Biochemist: The target is thioredoxin from Hamiltosporidium, and the binder is an antibody variable-domain pair, numbered sequentially along each chain.
Target sequence: MLRHIQIESKEQYFDILKKNNTIGFVKMYATWCGPCNTMSKELERYSLPIPVNLYEIDIDKVSELAVEYKIRNIPALLVVTAEGKQIDLLLGYKDVNVFESLVTKHLDK
Starting heavy-chain and light-chain sequences: VH: EVQLLESGGGLVQPGGSLRLSCAASGFTIGDTANSWVRQAPGKGLEWVSTISISGDSTYDAESVKGRFTISRDNSKNTLYLQMNSLRAEDTAVYYCAKLTVYMDDGRFSYYLDPWGQGTLVTVSS VL: QSALTQPRSVSGSPGQSVTISCTGTRSVVDKAFDFSWYQQHPGKAPKVIIYDDSKRPSGVPDRFSGSKSGNTASLTISGLQAEDEADYYCSASYGLRVLFGGGTKVTVL

Folding the sequences together gives this model.
């Protein structure tokens, strides 16, 4: 099951990461970004056999997080630690198979 | 043709309030981020405030935070700046501008284009 | 101190080239998405002449060029003309926040 968690602030983001205390998957997007919207629609239909949290960050709403991770290209998929340290990054449109591979790479243990 | 037209400037006493308007034509103001930038007489440009495309987020320069509020009325295609607790150092020409996003191969950037003609705010006893 | 430092003035004769530097602190340069440049004639609103470090909007002559190296952005005006006499501002965005340099007056001799 893919759980979409909308981030409303930088403080909320780090609080949720700390509370969940596990590797997080992050999607950075903007509403004006065509490829972002396409990727979001595909991920909304996608399901995983294990529960996975996808933290969704609108770079115009929470621009501080795009600055934090130095994101210059969208869409962007990040993998972060519970402390918010970036440990993987995919830039540009990725289909759900690439996202599934990213999940498997980091949660297959 | 794309235009921005500011109004509402004038003379006001310290501690007073003033509301600036910026009417957009030739584009939908709610489809863009929008900023206010000011320029004190004989001085350089100073960014004041930005409202996000959705209107849900606002960003203010530290010098005006808590005193100025940017807002937008999409039905009137108009941007506003509510200025409270005005000080002499707030005296400036106030410009509104569209914060345009450019994207090429996923890389994005922001710049201010177009700008309005400006409206003068004078804060004096 | 301004976070973006420009010379107060530069001058050149018609046909010559002038370059305006814009130097940020490391923290500004590390966080800024890109640099832009604005031209302002006396009594007029500013007009963008360079965005995304080096790109020109439609209608801006190709004698205007922008570049960035390290923590310094540069605007070069080649083939200087009388109409280029104006104030020039560098700008950096980080998220939806905008920073301006102090401005440079270009005088055509």
């Amino acid at each position: 099951m893919l759980r979409h968690i909308q981030i409303e602030s930088k403080e909320q983001y780090f609080d949720i990461l700390k509370k969940n205390n596990t590797i997080g998957f992050v999607k950075m997007y903007a509403t004006w970004c065509g490829p972002c919207n396409t990727m979001s629609k595909e991920l909304e239909r996608y399901s995983l056999p294990i529960p996975v949290n996808l933290y969704e960050i609108d770079i115009d709403k929470v621009s501080e997080l795009a600055v934090e991770y130095k994101i210059r290209n969208i869409p962007a998929l990040l993998v972060v630690t519970a402390e918010g340290k970036q440990i993987d990054l995919l830039l540009g449109y990725k289909d759900v198979n690439v996202f599934e591979s990213l999940v498997t790479k980091h949660l297959d243990k | 043709e794309v235009q921005l037209l500011e109004s509402g400037g004038g003379l006001v006493q310290p501690g007073g309030s003033l509301r600036l308007s910026c009417a957009a034509s030739g584009f939908t103001i709610g489809d863009t981020a929008n900023s206010w930038v000011r320029q004190a007489p004989g001085k350089g440009l100073e960014w004041v405030s930005t409202i996000s495309i959705s209107g849900d987020s606002t960003y203010d320069a530290e010098s005006v935070k808590g005193r100025f509020t940017i807002s937008r009325d999409n039905s009137k295609n108009t941007l506003y700046l509510q200025m409270n607790s005005l000080r002499a150092e707030d005296t400036a020409v106030y410009y509104c501008a569209k914060l345009t996003v450019y994207m090429d191969d996923g890389r994005f950037s922001y710049y201010l284009d177009p700008w309005g003609q400006g409206t003068l705010v004078t804060v004096s006893s | 101190q301004s976070a973006l430092t420009q010379p107060r003035s530069v001058s050149g004769s018609p046909g010559q080239s002038v370059t305006i530097s814009c130097t940020g602190t490391r923290s500004v340069v590390d966080k800024a998405f890109d640099f832009s440049w604005y031209q302002q004639h006396p009594g007029k609103a500013p007009k963008v002449i360079i965005y995304d470090d080096s790109k020109r909007p439609s209608g801006v002559p190709d004698r205007f060029s922008g570049s960035k190296s390290g923590n310094t952005a540069s605007l070069t005006i080649s083939g200087l003309q009388a109409e280029d006499e104006a104030d020039y501002y560098c700008s950096a965005s980080y998220g939806l926040r905008v920073l301006f340099g102090g401005g440079t007056k270009v005088t055509v001799l």
Nothing here has been measured in a lab: the structures are computed, and each effect is called from how favorably a structure prediction model rates the interface.

Step 1 is heavy-chain p.Val101Pro + p.Arg107Asn, both in CDR-H3. Val101 lies against the target's Trp32, while Arg107 sits close to the target's Arg72, positive beside positive. Should I expect this pair to leave binding to the target intact, or change it?

Structural biologist: Change it, for the worse, according to the prediction. Pro101 still rests on target Trp32, and Asn107 gains a hydrogen bond to target Asn73. Elsewhere, though, light-chain Arg97 loses its salt bridge with target Glu64, and heavy-chain Tyr59 loses a hydrogen bond to the backbone of target Asp60. Those losses may outweigh the gain, but the pair can't be split. The starting design remains the current lead.

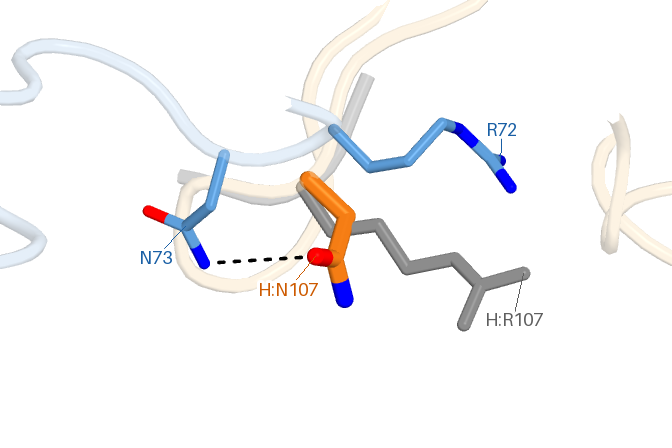
Heavy-chain p.Arg107Asn near target Arg72 and Asn73, with the old side chain gray, the new one orange and the target's residues blue. These views use one predicted model apiece and draw its polar contacts as dashes; the text goes by what most predictions agree on, which may be fewer bonds.

Biochemist: Step 2 is heavy-chain p.Phe108Arg + light-chain p.Phe33Lys. Phe108, in CDR-H3, covers target Trp32, Ile59, Ile71, Arg72, Asn73 and Ile74, and pairs backbone to backbone with Arg72. Phe33, in CDR-L1, lies on target Val67 and Arg72, with its own backbone hydrogen-bonded to Arg72. Is the double change an upgrade over the current lead for binding?

Structural biologist: No, it's predicted to be a severe downgrade. The model can't place either new side chain with confidence. A likely reason is charge: two aromatic rings give way to two positive side chains, close to a target arginine. The current lead is unchanged.

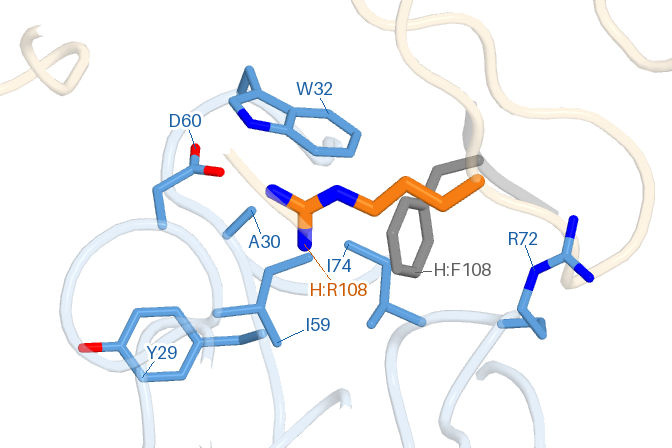
Heavy-chain p.Phe108Arg laid onto the earlier design's pose, with target Tyr29, Ala30, Trp32, Ile59, Asp60, Arg72 and Ile74.

Biochemist: Step 3 is light-chain p.Phe35Val. Phe35 is in CDR-L1 but has no lasting contact with the target. Does trimming it make this binder stickier to the target?

Structural biologist: No, about equally sticky, as far as the model can tell. Val35 doesn't hold a contact with the target either, which probably explains the flat result. The change is not carried forward.

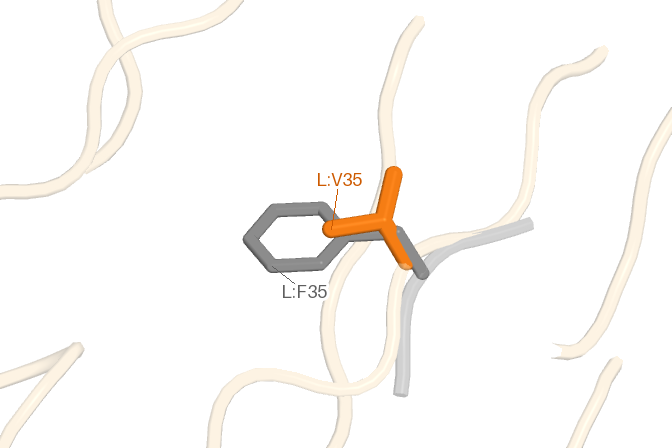
Light-chain p.Phe35Val, with no target residue close enough to be drawn.

Biochemist: Step 4 is heavy-chain p.Phe108Leu + light-chain p.Tyr94Ser. Phe108 has the broad contacts you described in step 2, and Tyr94, in CDR-L3, lies on target Val67. Leucine at least stays greasy. Would ordering this pair give me a better binder than I have now?

Structural biologist: No, a worse binder is expected. Leu108 keeps target Trp32, Arg72 and Ile74, plus the backbone pairing with Arg72, but loses Ile59, Ile71 and Asn73. Ser94 only grazes Val67. Heavy-chain Tyr110 also drops its hydrogen bond to target Asp60. Both replacements are smaller than the rings they replace, so lost coverage is a reasonable inference, though the two can't be weighed separately. The current lead stands.

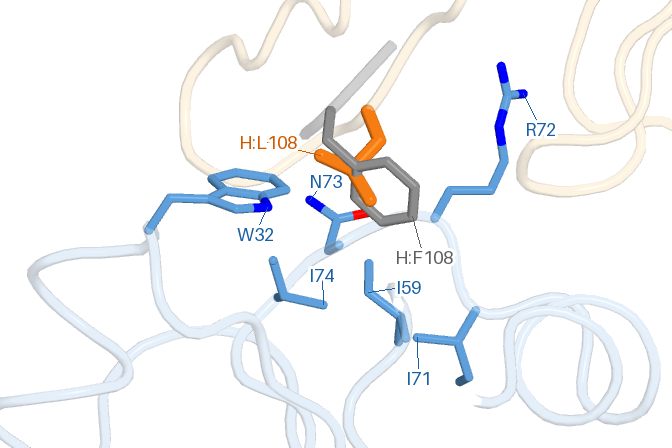
Heavy-chain p.Phe108Leu beside target Trp32, Ile59, Ile71, Arg72, Asn73 and Ile74.

Biochemist: Step 5 is heavy-chain p.Tyr110Gln + light-chain p.Asp52Asn. Tyr110, in CDR-H3, hydrogen-bonds to target Asp60. Asp52, in CDR-L2, is only just within reach of target Arg72. Would you expect the pair to help this binder engage the target?

Structural biologist: No, it should hinder engagement, and by a large margin in the prediction. Neither new side chain gets a trustworthy position. Glutamine is polar but has no aromatic ring, and asparagine lacks the negative charge that suits Arg72. Either loss could matter, and the pair doesn't say which does. The current lead is kept.

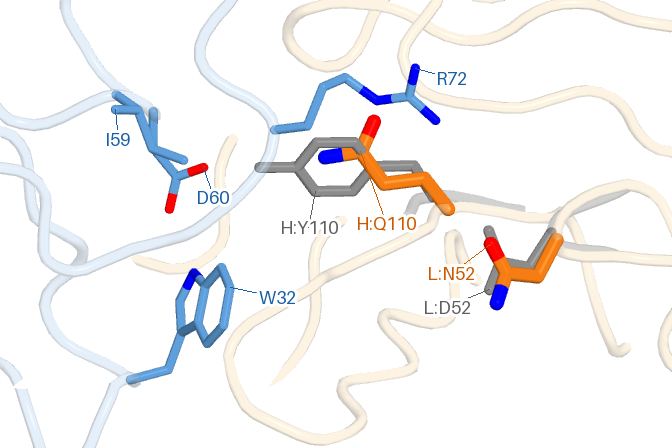
Heavy-chain p.Tyr110Gln and light-chain p.Asp52Asn, with target Trp32, Ile59, Asp60 and Arg72.

Biochemist: Step 6 is heavy-chain p.Ile53Val, on its own. Ile53, in CDR-H2, sits against target Trp32, and valine is slightly smaller. Should I expect it to leave binding to the target intact, or change it?

Structural biologist: Change it, for the better, the model predicts. Curiously, Val53 makes only light contact with target Trp32 and Asp60, so the listed contacts don't explain the gain. What can be said is that a slightly smaller greasy side chain is favored here. The design with Val53 becomes the current lead.

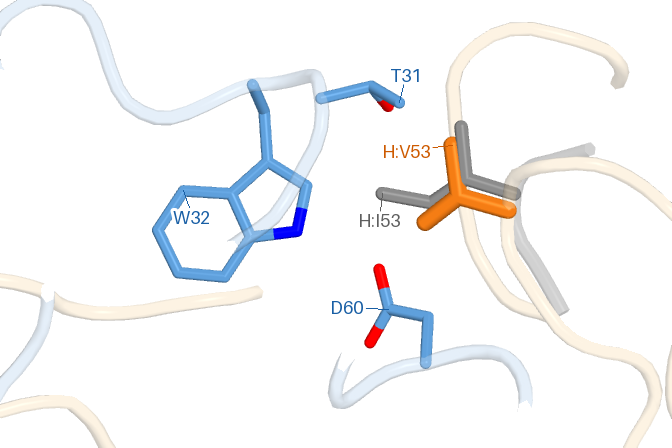
Heavy-chain p.Ile53Val near target Thr31, Trp32 and Asp60.

Biochemist: Step 7 is heavy-chain p.Val101Met + p.Arg107Thr. In the current lead, Val101 still rests on target Trp32, while Arg107 makes only glancing contact with target Arg72 and Asn73. Is this an upgrade over the current lead for binding?

Structural biologist: No, it's a downgrade, and a large one by prediction. Yet Met101 still touches target Trp32, and Thr107 gains a hydrogen bond to target Asn73. The contacts don't account for the drop, and the pair leaves the blame unassigned. The Val53 design stays in front.

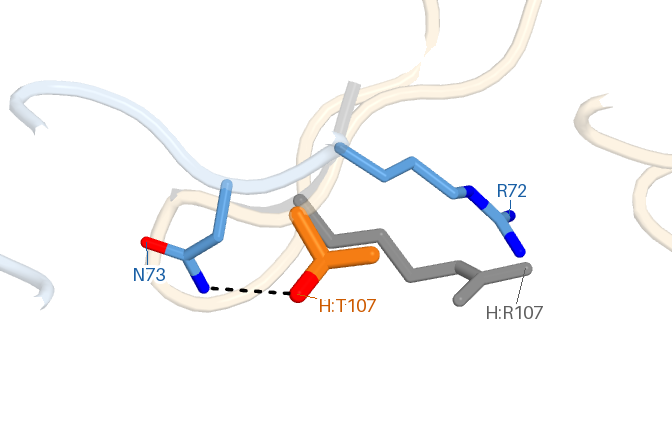
Heavy-chain p.Arg107Thr near target Arg72 and Asn73.

Biochemist: Step 8 is heavy-chain p.Gly106Trp + p.Arg107Asn. Gly106, in CDR-H3, pairs backbone to backbone with target Ile74; Arg107 has the same light contacts as in step 7. Does adding a big aromatic ring make this binder stickier to the target?

Structural biologist: No, less sticky, the model suggests. Trp106 does reach target Pro35, Asn73 and Gly92, and the backbone pairing with Ile74 survives. Asn107 touches Arg72 and Asn73 as lightly as the arginine did. More contact doesn't bring a better prediction here, and the contacts don't show why. The current lead is unchanged.

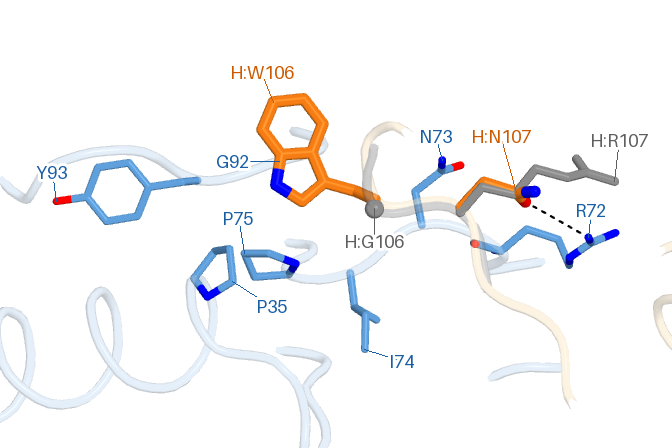
Heavy-chain p.Gly106Trp and p.Arg107Asn, with target Pro35, Arg72, Asn73, Ile74, Pro75, Gly92 and Tyr93.

Biochemist: Step 9 is heavy-chain p.Phe108Asp, with no partner this time. Phe108 still covers target Trp32, Ile59, Ile71, Arg72, Asn73 and Ile74. Aspartate would at least offer Arg72 an opposite charge. Would ordering it give me a better binder than I have now?

Structural biologist: No, a far worse binder is predicted. Asp108 has no reliable position. Opposite charge evidently doesn't make up for the ring: a small, charged side chain is a poor match for a largely greasy surface. Since this change stands alone, the loss belongs to position 108. The current lead stays.

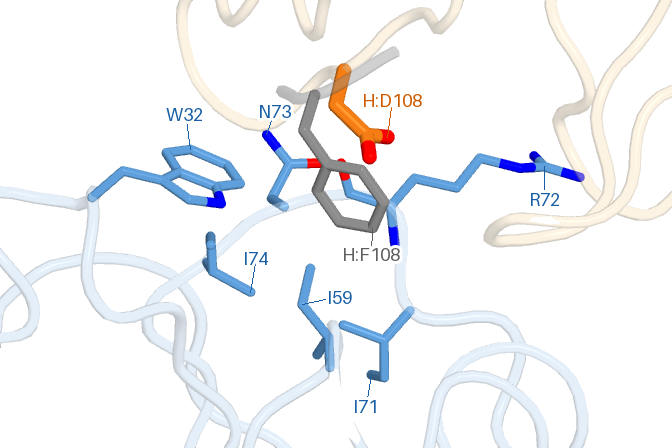
Heavy-chain p.Phe108Asp laid onto the earlier design's pose, with target Trp32, Ile59, Ile71, Arg72, Asn73 and Ile74.

Biochemist: Step 10 is light-chain p.Leu96Asp. Leu96, in CDR-L3, lies against target Asp60, so this sets acid beside acid. Would you expect it to help this binder engage the target?

Structural biologist: No, engagement seems unaffected in the prediction. Asp96 does sit near the like charge of target Asp60, but its backbone now hydrogen-bonds to that residue. Heavy-chain Tyr110 also gains a hydrogen bond to target Trp32, and light-chain Lys31 gains one, through its backbone, to target Ser63. These may offset the repulsion. The change isn't adopted.

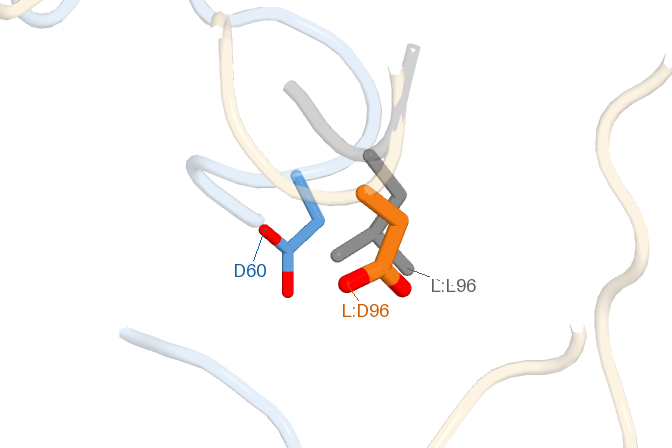
Light-chain p.Leu96Asp beside target Asp60, with the old binder laid onto the new pose.

Biochemist: Step 11 is heavy-chain p.Ser57Asn. Ser57, in CDR-H2, lightly touches target Asp60 and Lys61. Should I expect the larger polar side chain to leave binding to the target intact, or change it?

Structural biologist: Change it, for the worse, on the model's reckoning. Asn57 lies more fully against target Lys61, so the contact gets bigger while the prediction gets poorer. The extra size may be unwelcome, but the contacts don't prove it. Ser57 stays in the current lead.

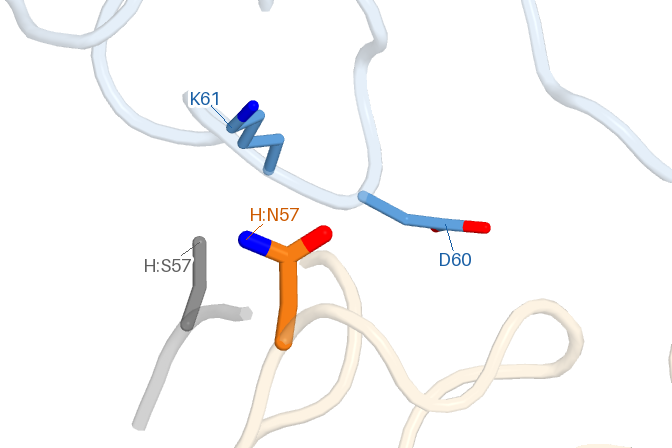
Heavy-chain p.Ser57Asn near target Asp60 and Lys61.

Biochemist: Step 12 is heavy-chain p.Tyr102Glu + light-chain p.Gly95Val. Tyr102, in CDR-H3, has no lasting target contact, and Gly95, in CDR-L3, just brushes target Ser63. Is the pair an upgrade over the current lead for binding?

Structural biologist: Yes, it's a predicted upgrade. Glu102 still makes no lasting contact, whereas Val95 now rests on target Ser63, and heavy-chain Tyr110 gains a hydrogen bond to target Trp32. Valine's added greasy surface is a plausible contributor, but the two changes were never separated. Both join Val53 in the new current lead.

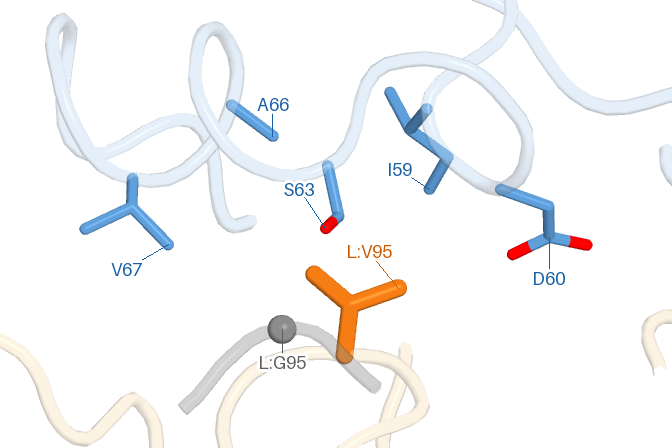
Light-chain p.Gly95Val near target Ile59, Asp60, Ser63, Ala66 and Val67.

Biochemist: Step 13 is heavy-chain p.Arg107Gln + light-chain p.Leu96Tyr. Arg107 is again close to the like charge of target Arg72, and Leu96 lies on target Asp60. Does this pair make the binder stickier to the target?

Structural biologist: No, much less sticky, by prediction. Locally it looks attractive: Gln107 lies on target Arg72 and Asn73, and Tyr96 adds a hydrogen bond to target Asp60. But heavy-chain Tyr110 loses its contacts with target Trp32 and Asp60, which may be the larger cost. Neither change can be blamed alone, and the current lead holds.

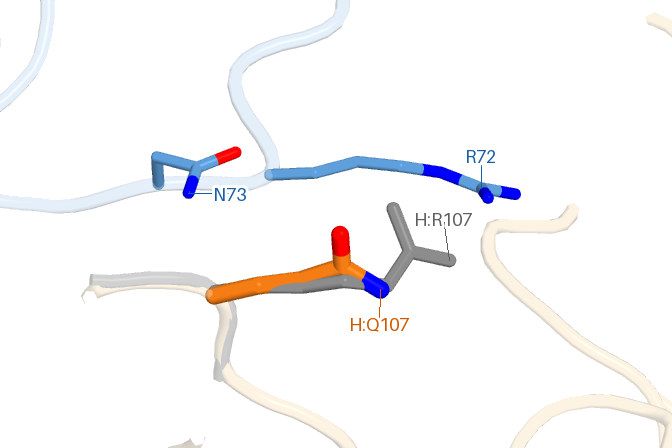
Heavy-chain p.Arg107Gln near target Arg72 and Asn73.

Biochemist: Step 14 is heavy-chain p.Phe108Ser + p.Tyr110Ile. Phe108 covers target Trp32, Ile59, Ile71, Arg72 and Ile74. Tyr110 lies on target Trp32 and hydrogen-bonds to both Trp32 and Asp60. Would ordering this give me a better binder than I have now?

Structural biologist: No, a far worse binder is expected. Neither new side chain can be placed confidently. Serine is too small to replace the ring's coverage, and isoleucine's side chain can't hydrogen-bond, so both losses probably count. The current lead remains.

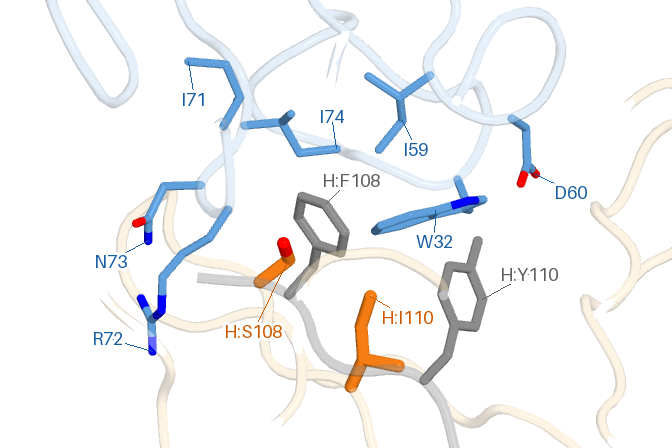
Heavy-chain p.Phe108Ser and p.Tyr110Ile, with target Trp32, Ile59, Asp60, Ile71, Arg72, Asn73 and Ile74.

Biochemist: Step 15 is heavy-chain p.Ser57Ala + light-chain p.Asp34Gly. Ser57 lightly touches target Asp60 and Lys61, and Asp34, in CDR-L1, has no lasting target contact. Would you expect the pair to help this binder engage the target?

Structural biologist: Yes, it should help, the model predicts. Ala57 rests on target Lys61, and Gly34 now brushes target Arg72. Asn57 also lay on Lys61 and did worse, so that contact alone isn't the reason; alanine's smaller size may suit the spot. The share due to Gly34 is unknown. Both changes are carried forward.

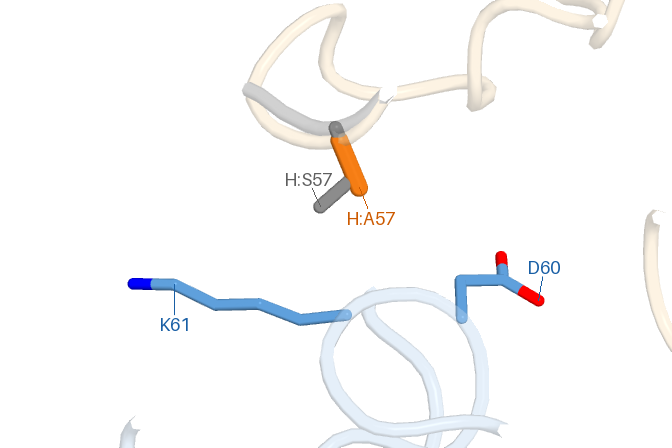
Heavy-chain p.Ser57Ala near target Asp60 and Lys61.

Biochemist: So which design comes out best overall?

Structural biologist: The one from step 15, predicted to be far better than the start. It carries heavy-chain Val53, Ala57 and Glu102, and light-chain Gly34 and Val95.
Final heavy-chain and light-chain sequences: VH: EVQLLESGGGLVQPGGSLRLSCAASGFTIGDTANSWVRQAPGKGLEWVSTISVSGDATYDAESVKGRFTISRDNSKNTLYLQMNSLRAEDTAVYYCAKLTVEMDDGRFSYYLDPWGQGTLVTVSS VL: QSALTQPRSVSGSPGQSVTISCTGTRSVVDKAFGFSWYQQHPGKAPKVIIYDDSKRPSGVPDRFSGSKSGNTASLTISGLQAEDEADYYCSASYVLRVLFGGGTKVTVL

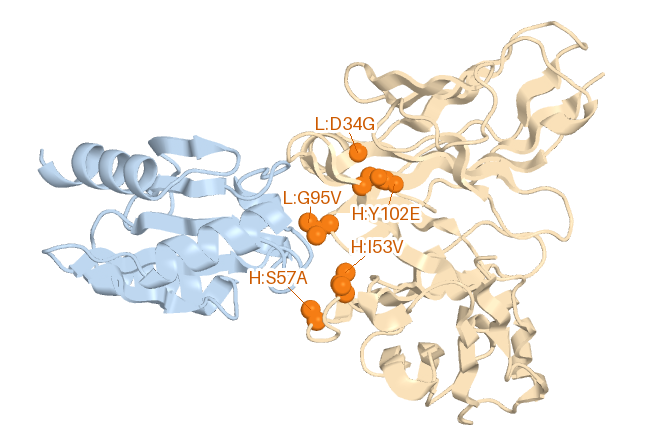
The whole final complex, target pale blue and binder pale orange, with the side chains that differ from the start as orange spheres.

Biochemist: What does this target want from a binder?

Structural biologist: Above all, the predictions favor an aromatic ring at heavy-chain 108, over target Trp32, Ile59, Arg72 and Ile74. Arginine, leucine, aspartate and serine all lose there, and aspartate does so alone. Keep tyrosine at heavy-chain 110, which can both lie on Trp32 and hydrogen-bond to Asp60; its replacements fail, though always in company. Light-chain Phe33 also looks worth keeping, on thinner evidence.

In CDR-H2, small side chains are favored: valine at 53, and alanine at 57 rather than asparagine, with alanine's benefit tested only alongside Gly34. Light-chain Val95 offers modest greasy contact with Ile59 and Ser63, again from a paired change.

Light-chain 96 tolerates leucine or aspartate; tyrosine was tried only in a losing pair. Heavy-chain Arg107 looks awkward beside target Arg72, yet every design replacing it does worse, always with a second change, so leave it until it is tested alone. Light-chain acids can answer the target's positive charge: Asp52 forms a salt bridge with Arg72 in the final model, just as light-chain Arg97 does with Glu64.

Avoid charge or small polar groups at 108, and don't judge a change by added contact alone: Trp106 and Asn57 both gained contact and were still predicted to be worse.